Changing a minibinder against a SnoaL-like domain-containing protein

Our target is a SnoaL-like domain-containing protein from leotiomyceta.

Target sequence: MASTSPSAVLRQRIEATVKSFLATFEDGSIQNDASIINRDVTDDCKRYILPAPLRQAFGLPDDFFFDNAKFEEAFAKDIGVLKFRNNILSDLVIDTEARRAAITAIAEVHEKTGEVYLSESAWFLYFNEDGSKVEKVTEFCDKDAIVRMAQASA

Starting binder sequence: GLLHFQVNLDGAEETPEGREFFRRVKEGFEARVERLKAEYRRRRGSMSEAQRARAERLLAELEEKVKNLTPESYQEVVRIVFAILAI

Computed backbone of the complex, before any changes:
């Protein structure tokens, strides 16, 4: 309290928002409620996907992003056939001046068949002025894991 | 599966924005077909007979389905691309 600077307050807020945002996959899966995926984002949040070869394999143009409605729709399909569990976060970096964070996440993806995959991603997040919501996302996905999941879902 | 990366294209042709987006998706897949064919030509010498047969069948199917791409066939085209990438 007495030692808390505005930058330290913003850092604490951003860290809490990062953790809440990344918990939405598991929380939405457990509660079977796709709307949870958007609880920590601004109304105009833009979600981008990397690496480019993965986006291109889906036929998505280079300026494509998911808006909140599209991402919720996609997540609703995901939690209908998958469970997301045990998301482990590491290597968090916060830049309070730019209102950005980067973090590594490894989550379990459980298929109805009983198969479990690890989905490893790097996340690059941008925050609104007070750090309470995410306004831009870039998710750098493990292309090999995604390809294997696609084969398993055929 | 990869379901959260697949957009729903049903009804895309009903709005100008959706028609433009769908056109760009088709263009992207057309370019992808050419890249996959070039990659196959580079790799075929190191592939088994079974791998070559599978790759050639999937590439031919992909090219035909991209030529005739509809919002409803989008998910099938994605699956074929991923099957080729897995070879």
């Amino acid at each position: 309290m007495a030692s808390t600077s505005p930058s330290a307050v913003l850092r604490q807020r951003i860290e809490a928002t990062v953790k809440s945002f990344l918990a939405t996959f598991e929380d939405g899966s457990i509660q079977n409620d796709a709307s949870i995926i958007n609880r920590d984002v601004t109304d105009d949040c833009k979600r981008y996907i990397l690496p480019a070869p993965l986006r291109q394999a889906f036929g998505l143009p280079d300026d494509f992003f998911f808006d909140n409605a599209k991402f919720e729709e996609a997540f609703a399909k995901d939690i209908g056939v998958l469970k997301f569990r045990n998301n482990i976060l590491s290597d968090l970096v916060i830049d309070t001046e730019a209102r950005r964070a980067a973090i590594t996440a490894i989550a379990e993806v459980h298929e109805k068949t009983g198969e479990v995959y690890l989905s490893e991603s790097a996340w690059f997040l941008y925050f609104n002025e007070d750090g309470s919501k995410v306004e831009k996302v870039t998710e750098f996905c493990d292309k090999d894991a995604i390809v294997r999941m696609a084969q398993a879902s055929a | 599966g990869l379901l959260h990366f697949q957009v729903n294209l049903d009804g895309a042709e009903e709005t100008p924005e959706g028609r433009e987006f769908f056109r760009r998706v088709k263009e992207g897949f057309e370019a992808r077909v050419e890249r996959l064919k070039a990659e196959y030509r580079r790799r075929r010498g190191s592939m088994s007979e079974a791998q070559r047969a599978r790759a050639e069948r999937l590439l031919a199917e992909l090219e035909e389905k991209v030529k005739n791409l509809t919002p409803e066939s989008y998910q099938e085209v994605v699956r074929i691309v991923f099957a080729i990438l897995a070879i």

Every structure here is a computed model, and every verdict on binding is a prediction drawn from it, not a measurement.

Design 1. The G28N substitution enhances predicted affinity for the target. The glycine, in the binder's second helix, has no steady contact. Asparagine reaches a target loop, rests against G59 and hydrogen bonds to its backbone. The gain plausibly comes from putting a small polar side chain within reach of that loop. This design becomes the current lead.

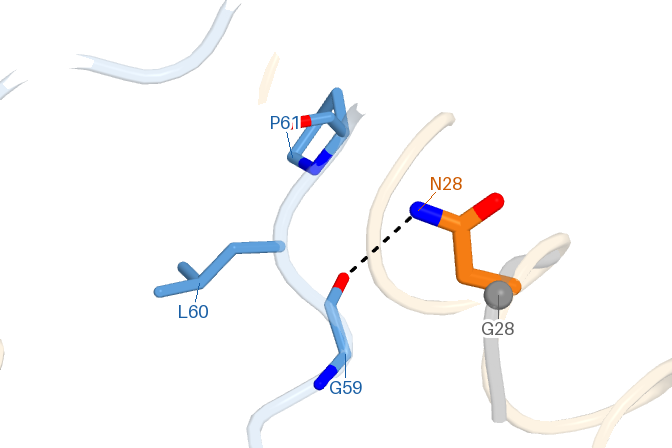
G28N beside target G59, L60 and P61, with the old residue in gray, the new side chain in orange and target residues in blue. Here and below, any dashes link polar atoms that lie close in one sampled model; the text follows the consensus of the predictions, so the two can differ.

Design 2. For H4I, the predicted outcome is essentially no change in engagement of the target. The histidine, in the binder's opening loop, lies against target D78 and hydrogen bonds to it. Isoleucine also touches D78 and bonds to it through the backbone, so the histidine ring seems dispensable here. We keep the current lead.

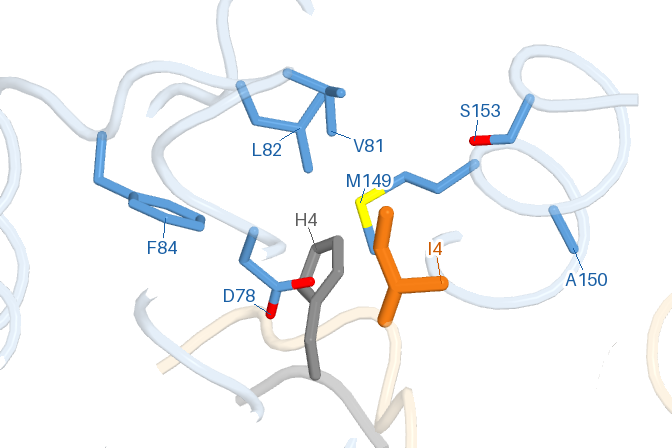
H4I with target residues including D78, L82, M149 and S153.

Design 3. The variant carrying F21Y and N28Y is predicted to engage the target far less strongly than the current lead. Both changes are in the second helix, where the lead's F21 touches target P61 and F64 and its N28 bonds to target G59. With the two tyrosines, the binder cannot be placed reliably, so there are no new contacts to explain the loss or divide the blame. We keep neither change.

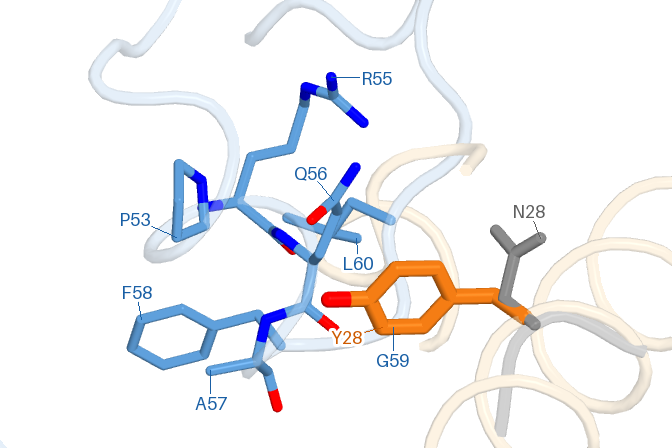
N28Y, with the variant laid onto the earlier design's pose, near target Q56, A57, F58 and G59.

Design 4. V81Y is expected to be highly detrimental to binding, relative to the current lead. Valine and tyrosine both meet target A57 from the binder's fourth helix. Elsewhere, binder R32 gains a hydrogen bond to target Q56, while binder F82 loses touch with target L54. The ring may be too bulky for this spot, disturbing the packing next door. The valine stays.

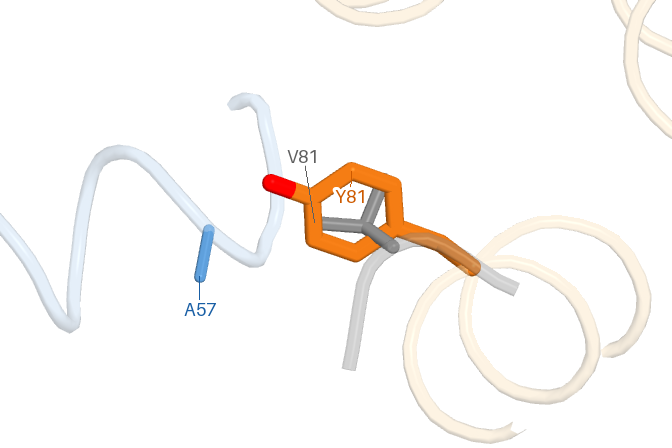
V81Y beside target A57.

Design 5. Next we evaluate N8L, which helps predicted binding. The asparagine, in the first helix, hydrogen bonds to target E73. Leucine gives that up and settles against target L60, F64, F66 and K70, a largely hydrophobic patch that probably suits it well. The pose also shifts: binder G1 and V7 gain backbone hydrogen bonds to target E139 and K70, respectively, and binder H4 meets target K77. Meanwhile, binder F5 leaves target I146, and V7 leaves target F64 and F66. The benefit may belong to this whole rearrangement. We carry N8L forward alongside G28N.

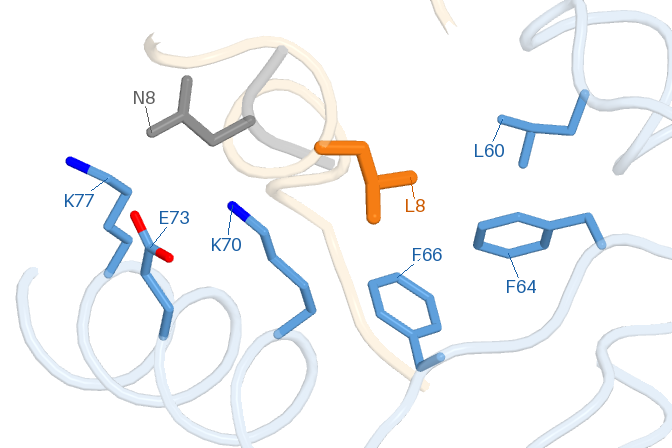
N8L among target L60, F64, F66, K70 and E73.

Design 6. The L3M substitution is about neutral for predicted affinity. In the opening loop, leucine lies against target M149, A150 and S153. Methionine loses that packing but keeps the backbone hydrogen bond to target D78. Its neighbor H4 picks up target S153 and loses its own backbone bond to D78. These contacts don't explain why the cost is so small. The current lead stands.

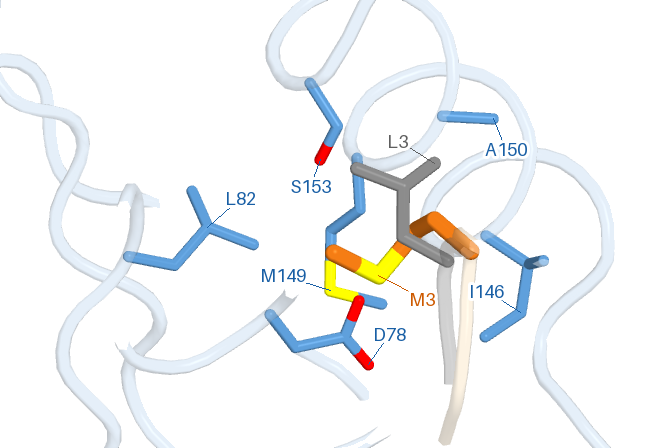
L3M near target D78, M149, A150 and S153.

Design 7. The computed outcome of V81M is a loss in engagement of the target. Methionine touches target A57 just as valine does, so the contacts offer no clear cause. Taken with the tyrosine result, it suggests that this fourth-helix position prefers a compact side chain. We stay with valine.

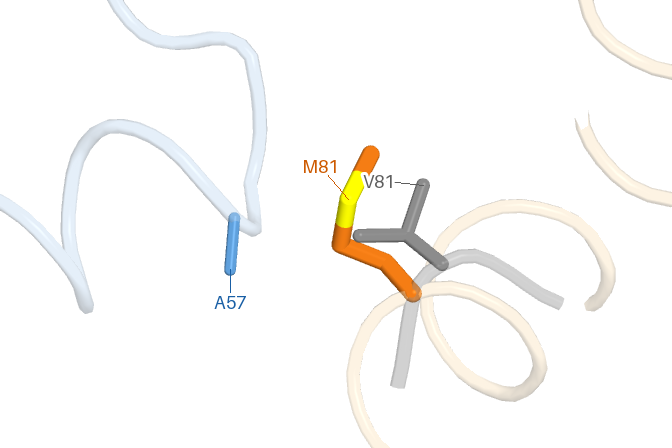
V81M beside target A57.

Design 8. With F29S and V78M together, the binder is modelled to engage the target much less strongly than the current lead does. Binder F29, in the second helix, covers target F58 and G59, whereas serine only grazes G59. In the fourth helix, methionine keeps the valine's contact with F58. Binder F82 loses target L54, although binder H4 gains packing and a hydrogen bond at target S153. Removing the aromatic ring is a plausible cause, but this design cannot separate the two changes. Both are dropped.

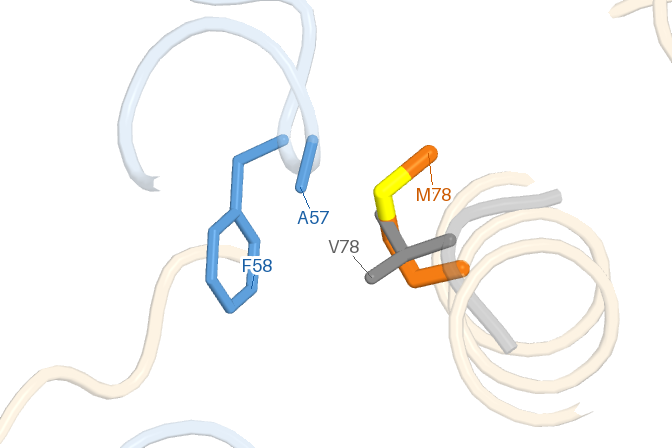
V78M next to target A57 and F58.

Design 9. F29Q is predicted to be strongly detrimental to binding, compared with the current lead. Glutamine still touches target G59 and adds a hydrogen bond to the backbone of target A57, but it loses F58. Binder R32 also gains packing and a hydrogen bond at target Q56, and binder L3 reaches target L82. Here position 29 changes alone, and the new contacts apparently cannot replace one aromatic ring lying against another. We retain F29.

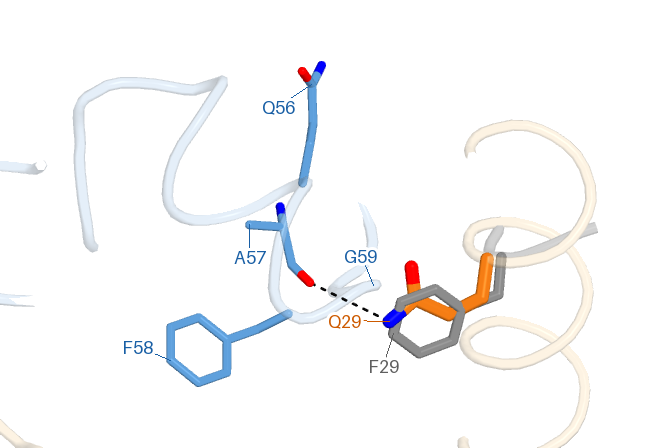
F29Q alongside target Q56, A57, F58 and G59.

Design 10. We now evaluate L2V with R32E, a pair that helps predicted binding. In the opening loop, valine touches the same target residues as leucine: F66, F71, A74 and F75. In the second helix, arginine only brushes target Q56 and A57, while glutamate sits against Q56. Binder R35 now meets Q56 too, and binder N28 trades its hydrogen bond to target G59 for packing against L60 and P61. A closer fit along this stretch could explain the gain, but neither change can take the credit alone. Both enter the current lead.

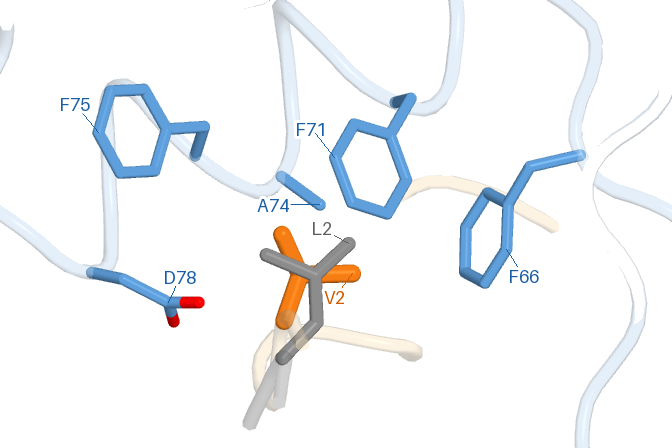
L2V among target F66, F71, A74 and F75.

Design 11. The V81Y substitution, now made on the updated lead, sharply reduces predicted affinity. Once more, tyrosine keeps the contact with target A57. Binder N28 regains its bond to target G59 but leaves L60 and P61, and binder R35 loses target Q56. A large loss in both backgrounds strengthens the inference that there is little room opposite A57. The current lead is unchanged.

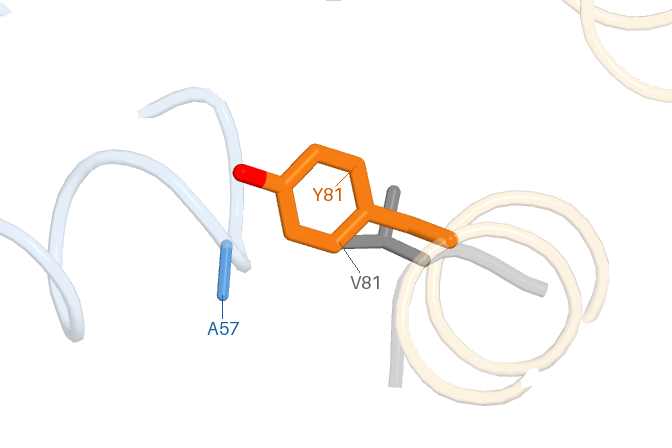
V81Y with target A57.

Design 12. For V2S with D10L, the predicted outcome is a loss of engagement. Both positions are in binder loops. Serine abandons the valine's largely aromatic patch, instead hydrogen bonding to target D78 and touching M149. Binder L3 moves from M149 to target I49 and F66, binder H4 gains target S153, and binder N28 loses target P61. D10L removes a negative charge close to target E73, which should ease repulsion, but the leucine finds no steady partner. Losing hydrophobic packing at position 2 may outweigh that relief, though the changes are not tested separately. We keep neither.

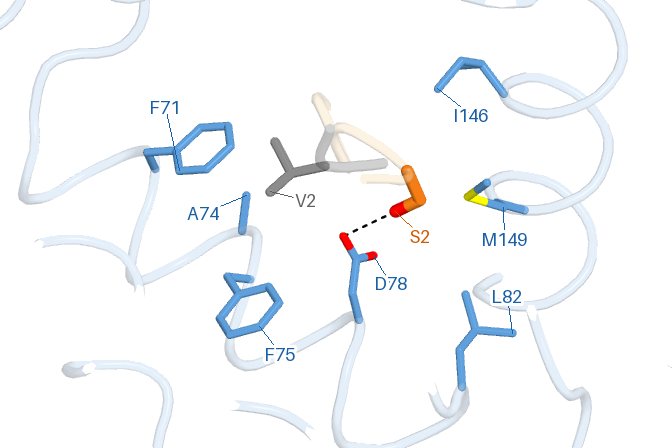
V2S near target F71, F75, D78 and M149.

Design 13. The V78T variant is expected to engage the target about as strongly as the current lead. Threonine has nearly the shape of valine, with a hydroxyl in place of a methyl, and it preserves the contact with target F58. This fourth-helix site seems to tolerate some polarity when the shape is maintained. The current lead keeps its valine.

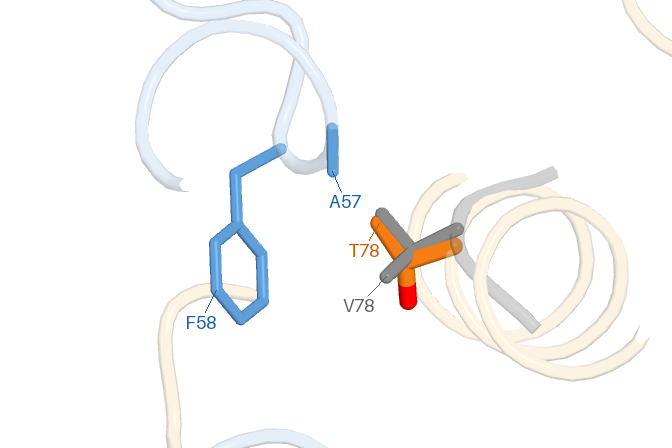
V78T next to target A57 and F58.

Design 14. Together, F5W and F21A are predicted to be very detrimental to binding. In the first helix, tryptophan meets the same target residues as phenylalanine: I49, F58, L60 and F66. In the second, alanine loses the contact that F21 makes with target F64. Binder L8 gains target L60, while binder N28 leaves L60 and P61 and bonds to the G59 backbone. Crowding at position 5, the missing ring at position 21, or both could be responsible. We set both aside.

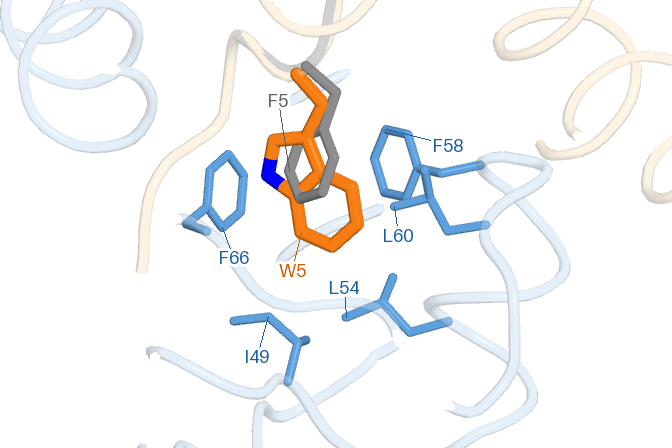
F5W among target I49, L54, F58, L60 and F66.

Design 15. We evaluate F5I with N28Y, and the combination hurts predicted binding. Isoleucine keeps target F58, L60 and F66 but no longer reaches I49. Tyrosine keeps the asparagine's contacts with target G59, L60 and P61, and adds packing against D62 and a hydrogen bond to its backbone. The shorter reach at position 5 may be the cost, but the tyrosine could also contribute despite its added contacts. Neither is carried forward.

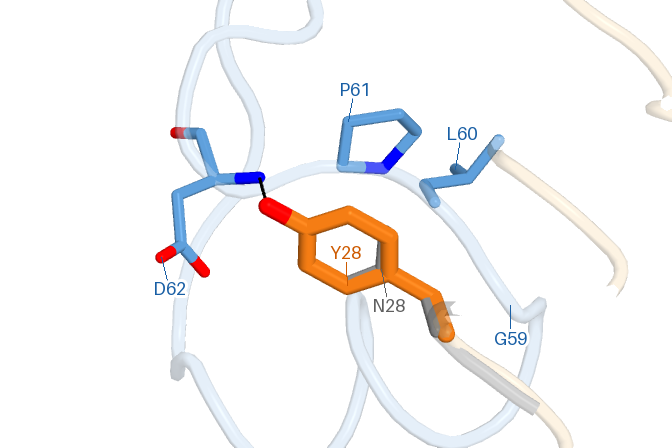
N28Y along target G59, L60, P61 and D62.

The best overall is design 10, which carries L2V, N8L, G28N and R32E. It is predicted to bind far better than the starting binder, and its interface is modelled with confidence.

Final binder sequence: GVLHFQVLLDGAEETPEGREFFRRVKENFEAEVERLKAEYRRRRGSMSEAQRARAERLLAELEEKVKNLTPESYQEVVRIVFAILAI

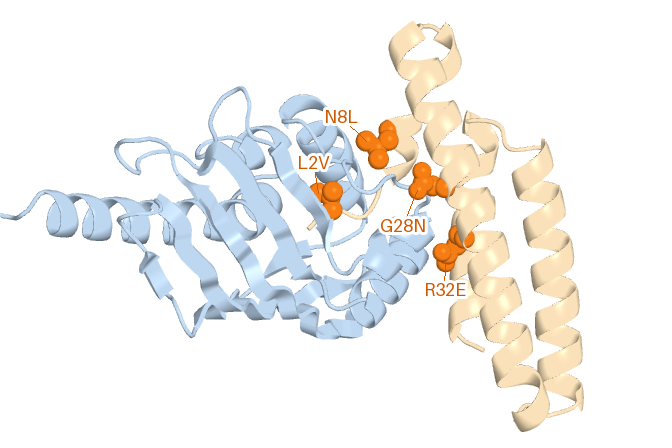
The whole final complex, with the target in pale blue, the binder in pale orange and the side chains that differ from the start as orange spheres.

So what does this target want? The predictions favor hydrophobic side chains over its aromatic surface. Binder V2 sits against target F66, F71 and F75, binder F5 spans target I49, F58, L60 and F66, and binder L8 and F21 meet target F64. Around target F58 gather binder F29, Y74, V78 and F82, with the clearest case for an aromatic ring at position 29. Compact side chains suit the fourth helix where it faces target A57 and F58: valine at 81, and valine or threonine at 78.

Along the target's Q56 to D63 stretch, the favored design also uses polar side chains: binder N28 against the G59 loop, binder E32 and R35 against Q56, and binder R24 in a salt bridge with D63. Near the binder's N terminus, backbone hydrogen bonds reach target K70, D78 and E139.

The predictions argue against bulk at binder position 81 and polar replacements for F29. More tentatively, because these changes come in pairs, they discourage serine at position 2, resizing F5, replacing F21 and tyrosine at 28. Above all, they favor keeping well-fitted hydrophobic packing over trading it for an extra hydrogen bond.